# Designing a nanobody against a DUF1653 domain-containing protein

Target, a DUF1653 domain-containing protein from the Terrabacteria group: MREIEENKTYRHFKGNVYKVLFIGNDSEKTDENGNPVKVVIYKSNHDGKIWVRPYDNFISKVDKEKYPSAEQEYRFEMVD

Starting nanobody, numbered sequentially along the chain: QVQLVESGGGLVQAGGSLRLSCTASGRTFSILIMAWFRQAPGKERDRVSAILIDGKYTWYHDSVKGRFTISRDNAKNTVYLQMNSLKPEDTAVYYCAALAESAASPFSPLYYWGQGTQVTVSS

Here is the predicted structure of the unmutated complex.
């Protein structure tokens, strides 16, 4: 299972680069087990905007039927 | 530039409670994340809790989950750490921190630090 690292840079499969700021919890949403939804908080290197995405979505694979030309296996991949 | 002033530290018996406050001034519109860190003598500074500026997303270190609560009052530019069920191992200097954009590097945010406030938990 993939582990996302705080303070590391990730490339989205469409090309933009983001820095993961921290991994936290949504104060208002819970998952099917009653636990707070785990989220990734990340910042765009392009325009400085802060984004929030569910952890399970952040670590998920690219939908190759929707994006058949995508070169990355995962929606976000760490870059050094 | 962001300035942070902590308050609320002190000496407390094990099992007791304290509430830390941190008020931000300066370029407060540039703040993205507020956090509390702590450092015991001879140890590295560790993050205790964090909150995204909108107040909706929080993080807690496993050692404090269920005992500490971070909250924010945006109208007062203030973040709080409610510390309940305190243990001697919580003894440390607690630092408020803000991750904020600077005018010189708006896309490369920096941490700004408060002076620290001592929390001492006696057994």
């Amino acid at each position: 299972m993939r582990e996302i690292e705080e303070n590391k840079t990730y490339r989205h499969f469409k090309g933009n680069v983001y820095k993961v700021l921290f991994i936290g919890n949504d104060s208002e949403k819970t998952d099917e087990n009653g636990n707070p939804v785990k989220v990734v908080i990340y910042k765009s290197n392009h325009d400085g905007k802060i984004w929030v995405r569910p952890y399970d979505n952040f670590i998920s694979k690219v939908d190759k039927e929707k994006y058949p030309s995508a070169e990355q296996e995962y929606r976000f991949e760490m870059v050094d | 530039q962001v300035q942070l002033v902590e308050s609320g530290g002190g000496l407390v018996q094990a099992g007791g409670s304290l509430r830390l406050s941190c008020t931000a001034s300066g370029r407060t519109f540039s703040i993205l994340i507020m956090a509390w860190f702590r450092q015991a003598p001879g140890k590295e500074r560790d993050r205790v809790s964090a909150i995204l500026i909108d107040g909706k997303y929080t993080w807690y270190h496993d050692s404090v989950k269920g005992r500490f609560t971070i909250s924010r009052d945006n109208a007062k530019n203030t973040v709080y750490l409610q510390m309940n069920s305190l243990k001697p191992e919580d003894t440390a200097v607690y630092y408020c921190a803000a991750l904020a954009e600077s005018a010189a590097s708006p896309f490369s945010p920096l941490y700004y630090w408060g002076q620290g406030t001592q929390v001492t938990v006696s057994s």

Every structure and binding outcome here comes from computation, and none has been measured.

## Design 1

Is a nanobody with Leu52 to Gln, Thr58 to Leu, Leu99 to Ile and Pro109 to Asn worth pursuing for binding?

Prediction: No, it binds far worse than the starting design, which remains the baseline.

In the baseline, Leu52, Leu99 and Pro109 rest against the target's Ile50, Leu21 and Lys43, respectively, while Thr58 forms a backbone hydrogen bond with the target's Asn25. The variant has no reliable placement on the target. Polar glutamine may suit the greasy Ile50 poorly, but any of the changes could be responsible.

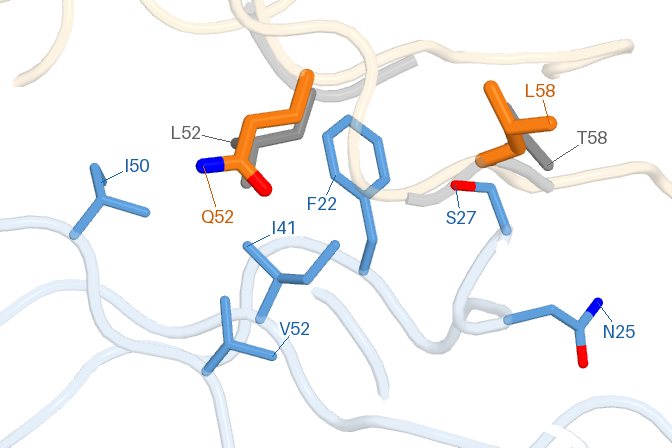
Thr58 to Leu and Leu52 to Gln near the target's Asn25 and Ile50, with old side chains gray, new ones orange and target residues blue. Each close-up shows one of several predicted models, with close polar atoms joined by dashes; only those that persist from model to model count as bonds in the text.

## Design 2

Does Lys56 to Pro, in CDR2, lose or gain affinity relative to the baseline?

Prediction: It gains affinity and becomes the baseline.

Lys56 uses its backbone to hydrogen-bond with the target's Ser27. Proline keeps that bonding and also leans against the target's Glu28. Its ring restricts backbone rotation, so it may hold the loop in a shape already suited to binding.

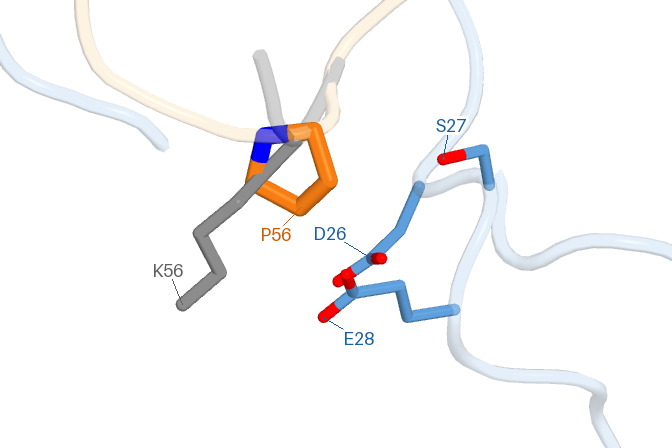
Lys56 to Pro beside the target's Asp26, Ser27 and Glu28.

## Design 3

Is there any binding benefit from Leu52 to Asp with Thr58 to Pro, both in CDR2?

Prediction: None. The pair is a severe liability, and the baseline stays.

Leu52 now sits against the target's Phe22, Ile41 and Ile50, a hydrophobic patch where burying a charge would probably be costly. Proline has no backbone NH and could disrupt the pairing of position 58 with the target's Asn25. The variant cannot be placed with confidence, so both explanations remain inferences.

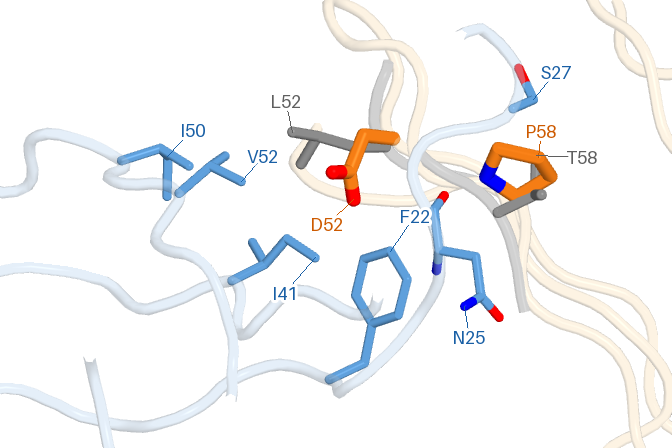
Leu52 to Asp and Thr58 to Pro, overlaid on the baseline pose near the target's Phe22, Asn25, Ile41 and Ile50.

## Design 4

Is the variant with Tyr57 to Phe in CDR2 and Glu101 to Leu in CDR3 worth pursuing?

Prediction: No, it binds worse, and neither change is kept.

Phe57 retains the tyrosine's contacts with the target's Asp26, Val39 and Val52, and also reaches Ile41. Glu101 forms a salt bridge with the target's Lys43, whereas Leu101 finds no lasting partner. The nanobody's Phe107 gains a backbone hydrogen bond to that lysine, but its Leu32 lets go of it, and its Leu52 leaves the target's Ile50. The missing salt bridge is a plausible cause, though it is not tested alone.

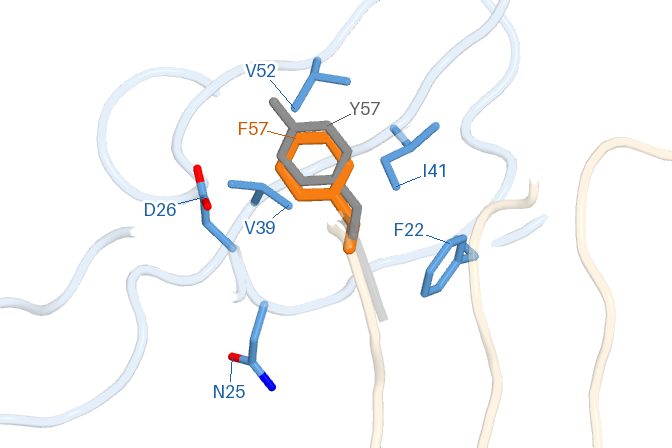
Tyr57 to Phe among the target's Asp26, Val39, Ile41 and Val52.

## Design 5

Could you tell me whether Leu32 to Phe in CDR1, with Pro109 to Leu in CDR3, loses or gains affinity?

Prediction: It gains affinity, and both changes join the baseline.

Phe32 lies against the target's Lys43 and Ile50, as the leucine did. Leu109 keeps the proline's contact with Lys43 and extends to the target's Lys19. Lysine has a long hydrocarbon stem beneath its charge, which nonpolar side chains can cover. That added coverage may help, although the credit belongs to the pair.

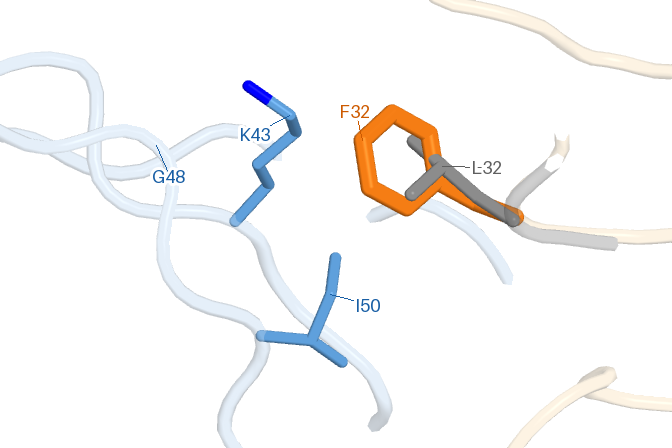
Leu32 to Phe near the target's Lys43, Gly48 and Ile50.

## Design 6

Does binding benefit from Pro56 to Asn together with Phe107 to Ile in CDR3?

Prediction: No, the combination is a major liability and is dropped.

Asn56 preserves the contacts with the target's Ser27 and Glu28 and adds a hydrogen bond to Glu28. Phe107 spreads over the target's loop from Asn45 to Gly48, while Ile107 only grazes Lys43, Asn45 and His46. The nanobody's Leu109 picks up the target's Leu21. The new contacts apparently cannot offset losing the proline ring, the aromatic ring or both.

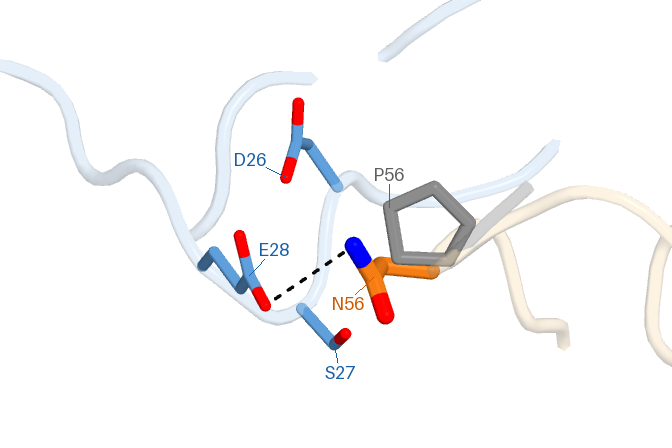
Pro56 to Asn beside the target's Asp26, Ser27 and Glu28.

## Design 7

Is Pro56 to Ser with Leu109 to Ile worth pursuing for binding?

Prediction: No, it binds far worse, so the baseline holds.

Ser56 loses the proline's hold on the target's Ser27 and Glu28, and nearby Thr58 loses its backbone bond to the target's Asn25. Ile109 touches the target's Leu21 in place of Lys19 and Lys43. The pattern suggests that CDR2 has loosened, though the shift in CDR3 may also matter.

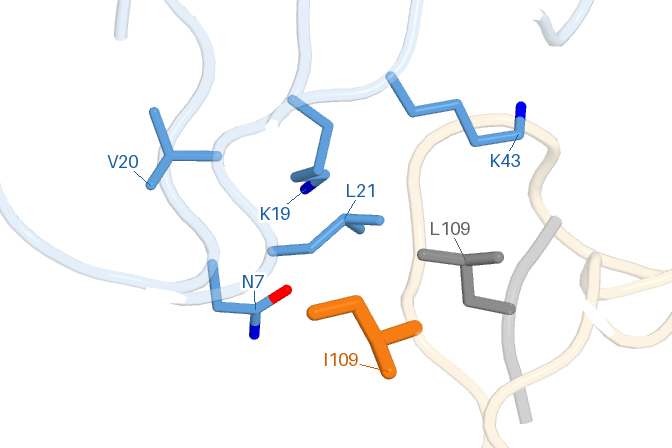
Leu109 to Ile near the target's Lys19, Leu21 and Lys43.

## Design 8

Is affinity lost or gained with Ile51 to Ala, Tyr57 to Arg, Thr58 to Asp and Leu99 to Arg?

Prediction: A great deal is lost, and none of these is carried forward.

Ile51 and Leu99 only brush the target's Phe22 and Leu21, respectively. Tyr57 covers the target's Asp26, Val39, Ile41 and Val52, and Thr58 pairs with its Asn25. The variant yields no dependable pose. Bringing charges onto this largely nonpolar surface may be the trouble, but no single change can be blamed.

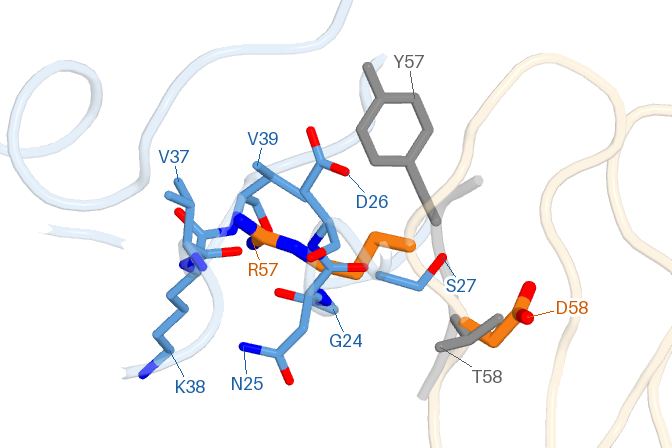
Tyr57 to Arg and Thr58 to Asp, overlaid on the baseline pose near the target's Asn25, Asp26 and Val39.

## Design 9

Any binding benefit from Pro56 to Ala?

Prediction: None. It is a liability, and proline stays.

Alanine maintains the backbone hydrogen bonding to the target's Ser27 but no longer touches Glu28. Because this change comes alone, it shows that the bonding does not account for proline's advantage. The ring probably contributes through stiffness, contact with Glu28 or both.

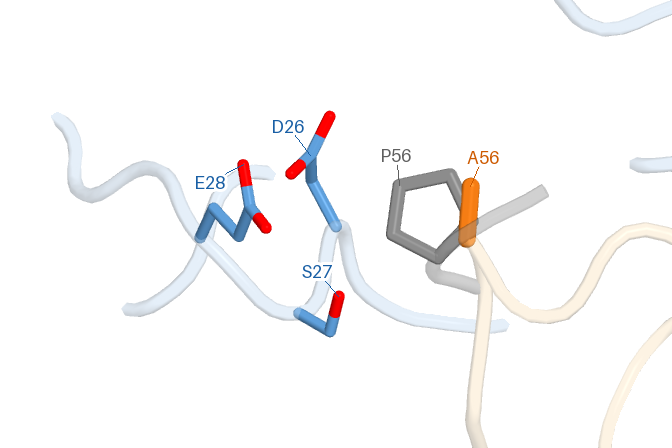
Pro56 to Ala beside the target's Asp26, Ser27 and Glu28.

## Design 10

Is the variant with Pro56 to Lys and Tyr57 to Phe worth pursuing?

Prediction: No, it binds worse and is set aside.

Lys56 still bonds to the target's Ser27 but gives up Glu28. Phe57 keeps the target's Asp26, Val39 and Val52 while losing Ile41, and the nanobody's Leu52 slips off the target's Ile50. Lysine already trailed proline in design 2, so this result says little about the tyrosine's hydroxyl.

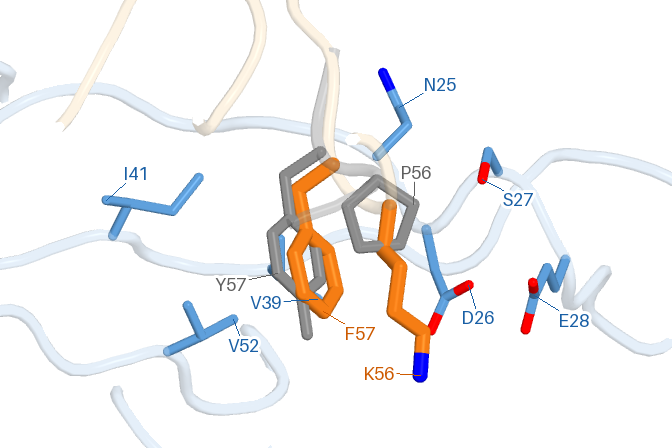
Tyr57 to Phe and Pro56 to Lys near the target's Ser27, Glu28, Val39 and Ile41.

## Design 11

Would Pro56 to Thr lose or gain affinity against the baseline?

Prediction: It loses affinity heavily, and the baseline is unchanged.

Proline's contacts with the target's Ser27 and Glu28 give way to a model with no trustworthy binding position. Threonine branches close to the backbone and may favor a different loop shape. That could explain why it fares worse than alanine, but there are no contacts to confirm it.

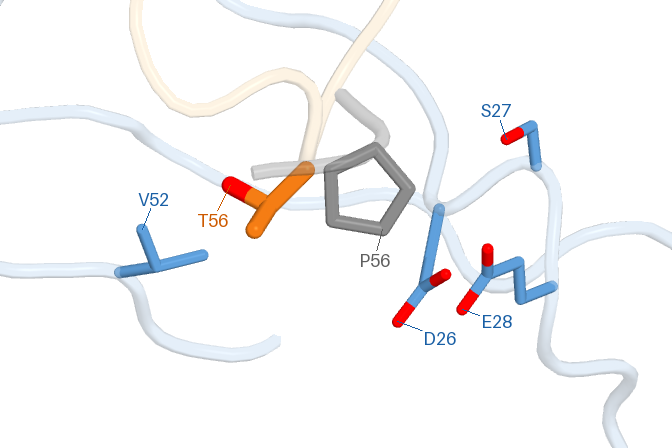
Pro56 to Thr, overlaid on the baseline pose beside the target's Asp26, Ser27 and Glu28.

## Design 12

Is there a binding benefit from Ile51 to Val with Leu52 to Phe?

Prediction: No clear benefit or harm, so the baseline stays.

Val51 grazes the target's Phe22 as the isoleucine does, and Phe52 occupies the leucine's patch of Phe22, Ile41 and Ile50. The nanobody's Ala50 and Tyr57 gain contact with the target's Phe22, and its Phe32 with Leu21, while its Leu109 loses Lys43. The patch seems to accept a larger hydrophobic side chain without rewarding it.

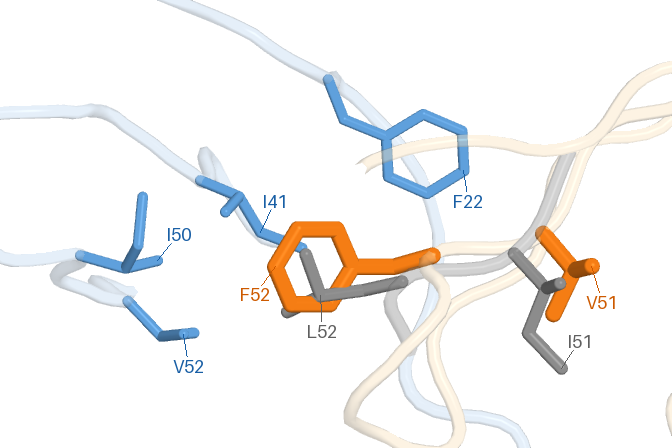
Leu52 to Phe and Ile51 to Val near the target's Phe22, Ile41 and Ile50.

## Design 13

Is Asp54 to Glu in CDR2, with Phe107 to Leu, worth pursuing?

Prediction: Not for binding, which is about the same. Neither change is kept.

Neither acid at position 54 holds on to the target. Leu107 only skims the target's Asn45, giving up the phenylalanine's broad contact from Asn45 to Gly48. That contact therefore looks dispensable here, which cautions against blaming design 6 on the loss of the aromatic ring alone.

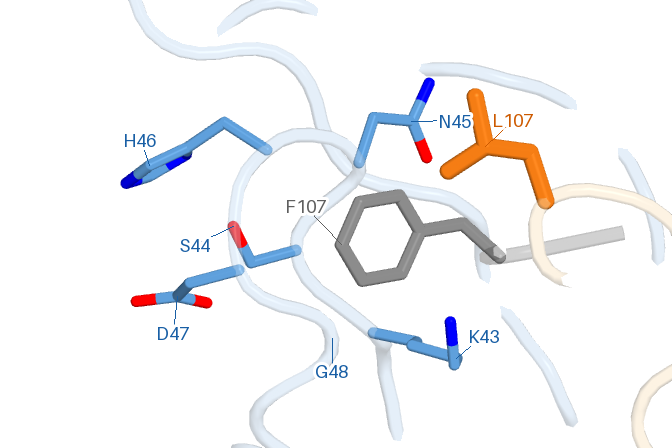
Phe107 to Leu beside the target's Asn45, His46, Asp47 and Gly48.

## Design 14

Can you say whether Phe32 to Asp with Ile33 to Val, both in CDR1, loses or gains affinity?

Prediction: It gains affinity and becomes the baseline.

Asp32 keeps the contacts with the target's Lys43 and Ile50 and adds a salt bridge to the lysine. Val33 touches the target's Leu21 and Phe22, as the isoleucine did. The nanobody's Glu101 also settles against Lys43, while its Tyr57 loses the target's Val39. A further negative charge beside Lys43 is the likeliest explanation, though the valine may contribute.

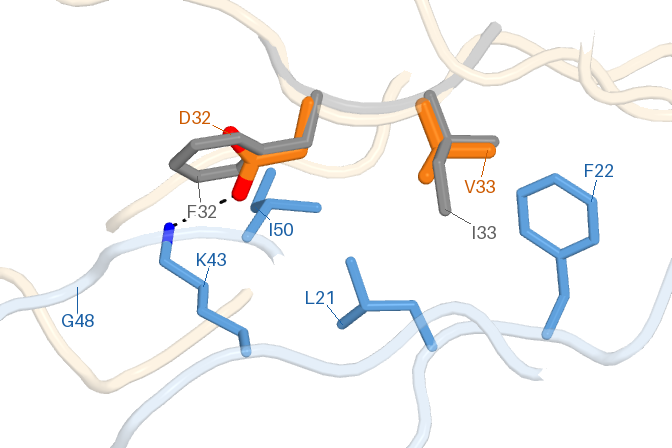
Phe32 to Asp and Ile33 to Val near the target's Leu21, Phe22, Lys43 and Ile50.

## Design 15

Any binding benefit from Phe29 to Ser, Asp54 to Ser, Leu109 to Val and Leu110 to Val?

Prediction: Yes, a benefit, and all four changes enter the baseline.

Positions 29 in CDR1, 54 in CDR2 and 110 in CDR3 make no lasting contact with the target before or after. Leu109 now only brushes the target's Lys19, Leu21 and Lys43, whereas the shorter Val109 nestles against both lysines. The nanobody's Tyr57 regains the target's Val39, and its Leu99 closes on Leu21. Valine may fit better at 109, but indirect effects of the other changes cannot be excluded.

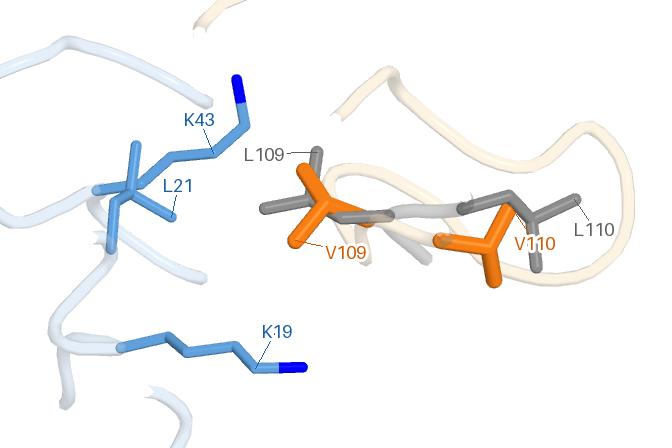
Leu109 to Val and Leu110 to Val near the target's Lys19, Leu21 and Lys43.

## Design 16

Is a variant with Leu52 to Phe, Pro56 to Ile, Tyr57 to Phe and Glu101 to Asp worth pursuing?

Prediction: No, it binds far worse, and the baseline stands.

No convincing pose emerges. In the baseline, Leu52 and Tyr57 cover the target's hydrophobic face around Ile41, Pro56 meets its Ser27 and Glu28, and Glu101 reaches its Lys43. Phe52 was tolerated in design 12, and Phe57 kept a pose in designs 4 and 10. Suspicion falls more on Ile56, branched like threonine, or on the shorter reach of Asp101.

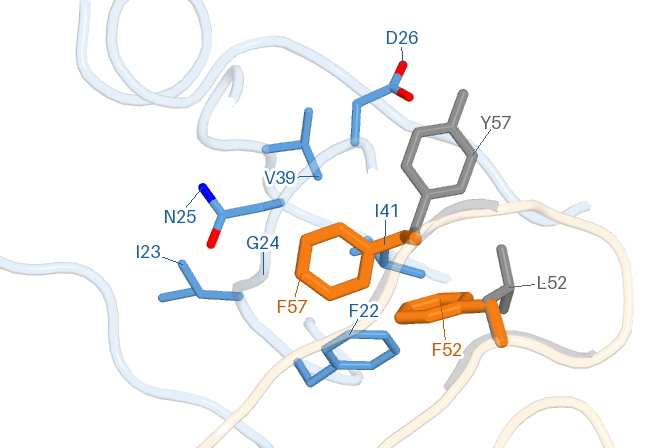
Tyr57 to Phe and Leu52 to Phe, overlaid on the baseline pose near the target's Phe22, Asp26, Val39 and Ile41.

## Design 17

Does Asp32 to Gln with Pro56 to Leu lose or gain affinity?

Prediction: It loses a great deal, and the baseline is retained.

Neutral Gln32 touches only the target's Ile50, giving up Leu21 and the salt bridge to Lys43. The nanobody's Val33 also loses the target's Leu21, and its Phe107 loses Asn45. Leu56 reproduces proline's contacts with the target's Ser27 and Glu28, though it lacks the rigid ring. Lost charge pairing and a looser loop could each contribute.

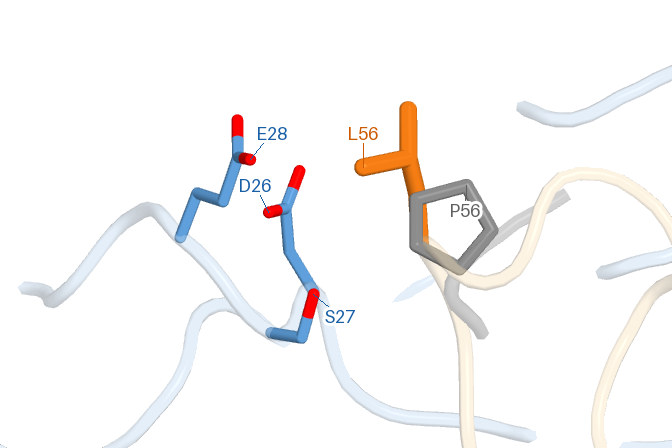
Pro56 to Leu beside the target's Asp26, Ser27 and Glu28.

## The best design

Design 15 is the best overall, with a confidently modelled interface and far better predicted binding than the start. It carries Phe29 to Ser, Leu32 to Asp, Ile33 to Val, Asp54 to Ser, Lys56 to Pro, Pro109 to Val and Leu110 to Val.

Final sequence: QVQLVESGGGLVQAGGSLRLSCTASGRTSSIDVMAWFRQAPGKERDRVSAILISGPYTWYHDSVKGRFTISRDNAKNTVYLQMNSLKPEDTAVYYCAALAESAASPFSVVYYWGQGTQVTVSS

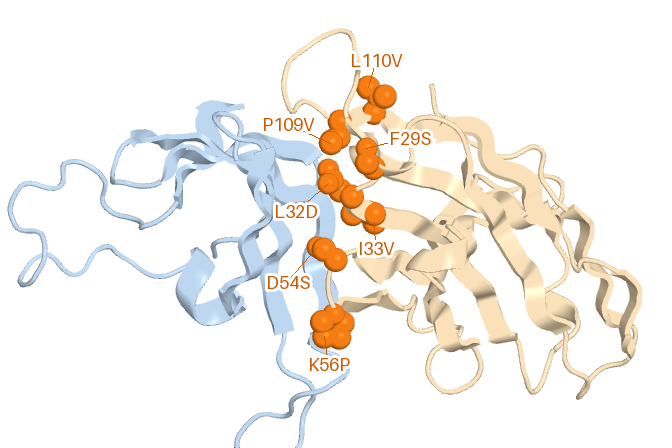
The whole final complex, with the target pale blue, the nanobody pale orange and side chains that differ from the start as orange spheres.

## What does this target want from a binder?

The predictions favor a CDR2 whose backbone pairs with the target's Asn25 and Ser27, through Thr58 and Pro56. Proline at 56 has the firmest support: it beats lysine, alanine and threonine in single changes, and every combination that removes it fares worse.

They also favor nonpolar cover for the target's hydrophobic face. The nanobody's Leu52 meets Phe22, Ile41 and Ile50, and phenylalanine is tolerated in its place. Its Tyr57 spans Asp26, Val39, Ile41 and Val52, while its Val33 and Leu99 cover Leu21.

Around the target's Lys43, the favored arrangement is acidic side chains at 32 and 101, with a compact valine at 109 against Lys19 and Lys43. The nanobody's Phe107 covers the neighboring loop but appears replaceable by leucine. Its Trp59, against the target's Phe22 and Gly24, and its Arg47, salt-bridged to the target's Glu6, are never varied, so their importance is untested.

Above all, the predictions argue against replacing Pro56. On the weaker evidence of combined changes, they also discourage polar or charged side chains at 52, charges at 57 and 99, replacing Thr58, and removing either acid beside the target's Lys43.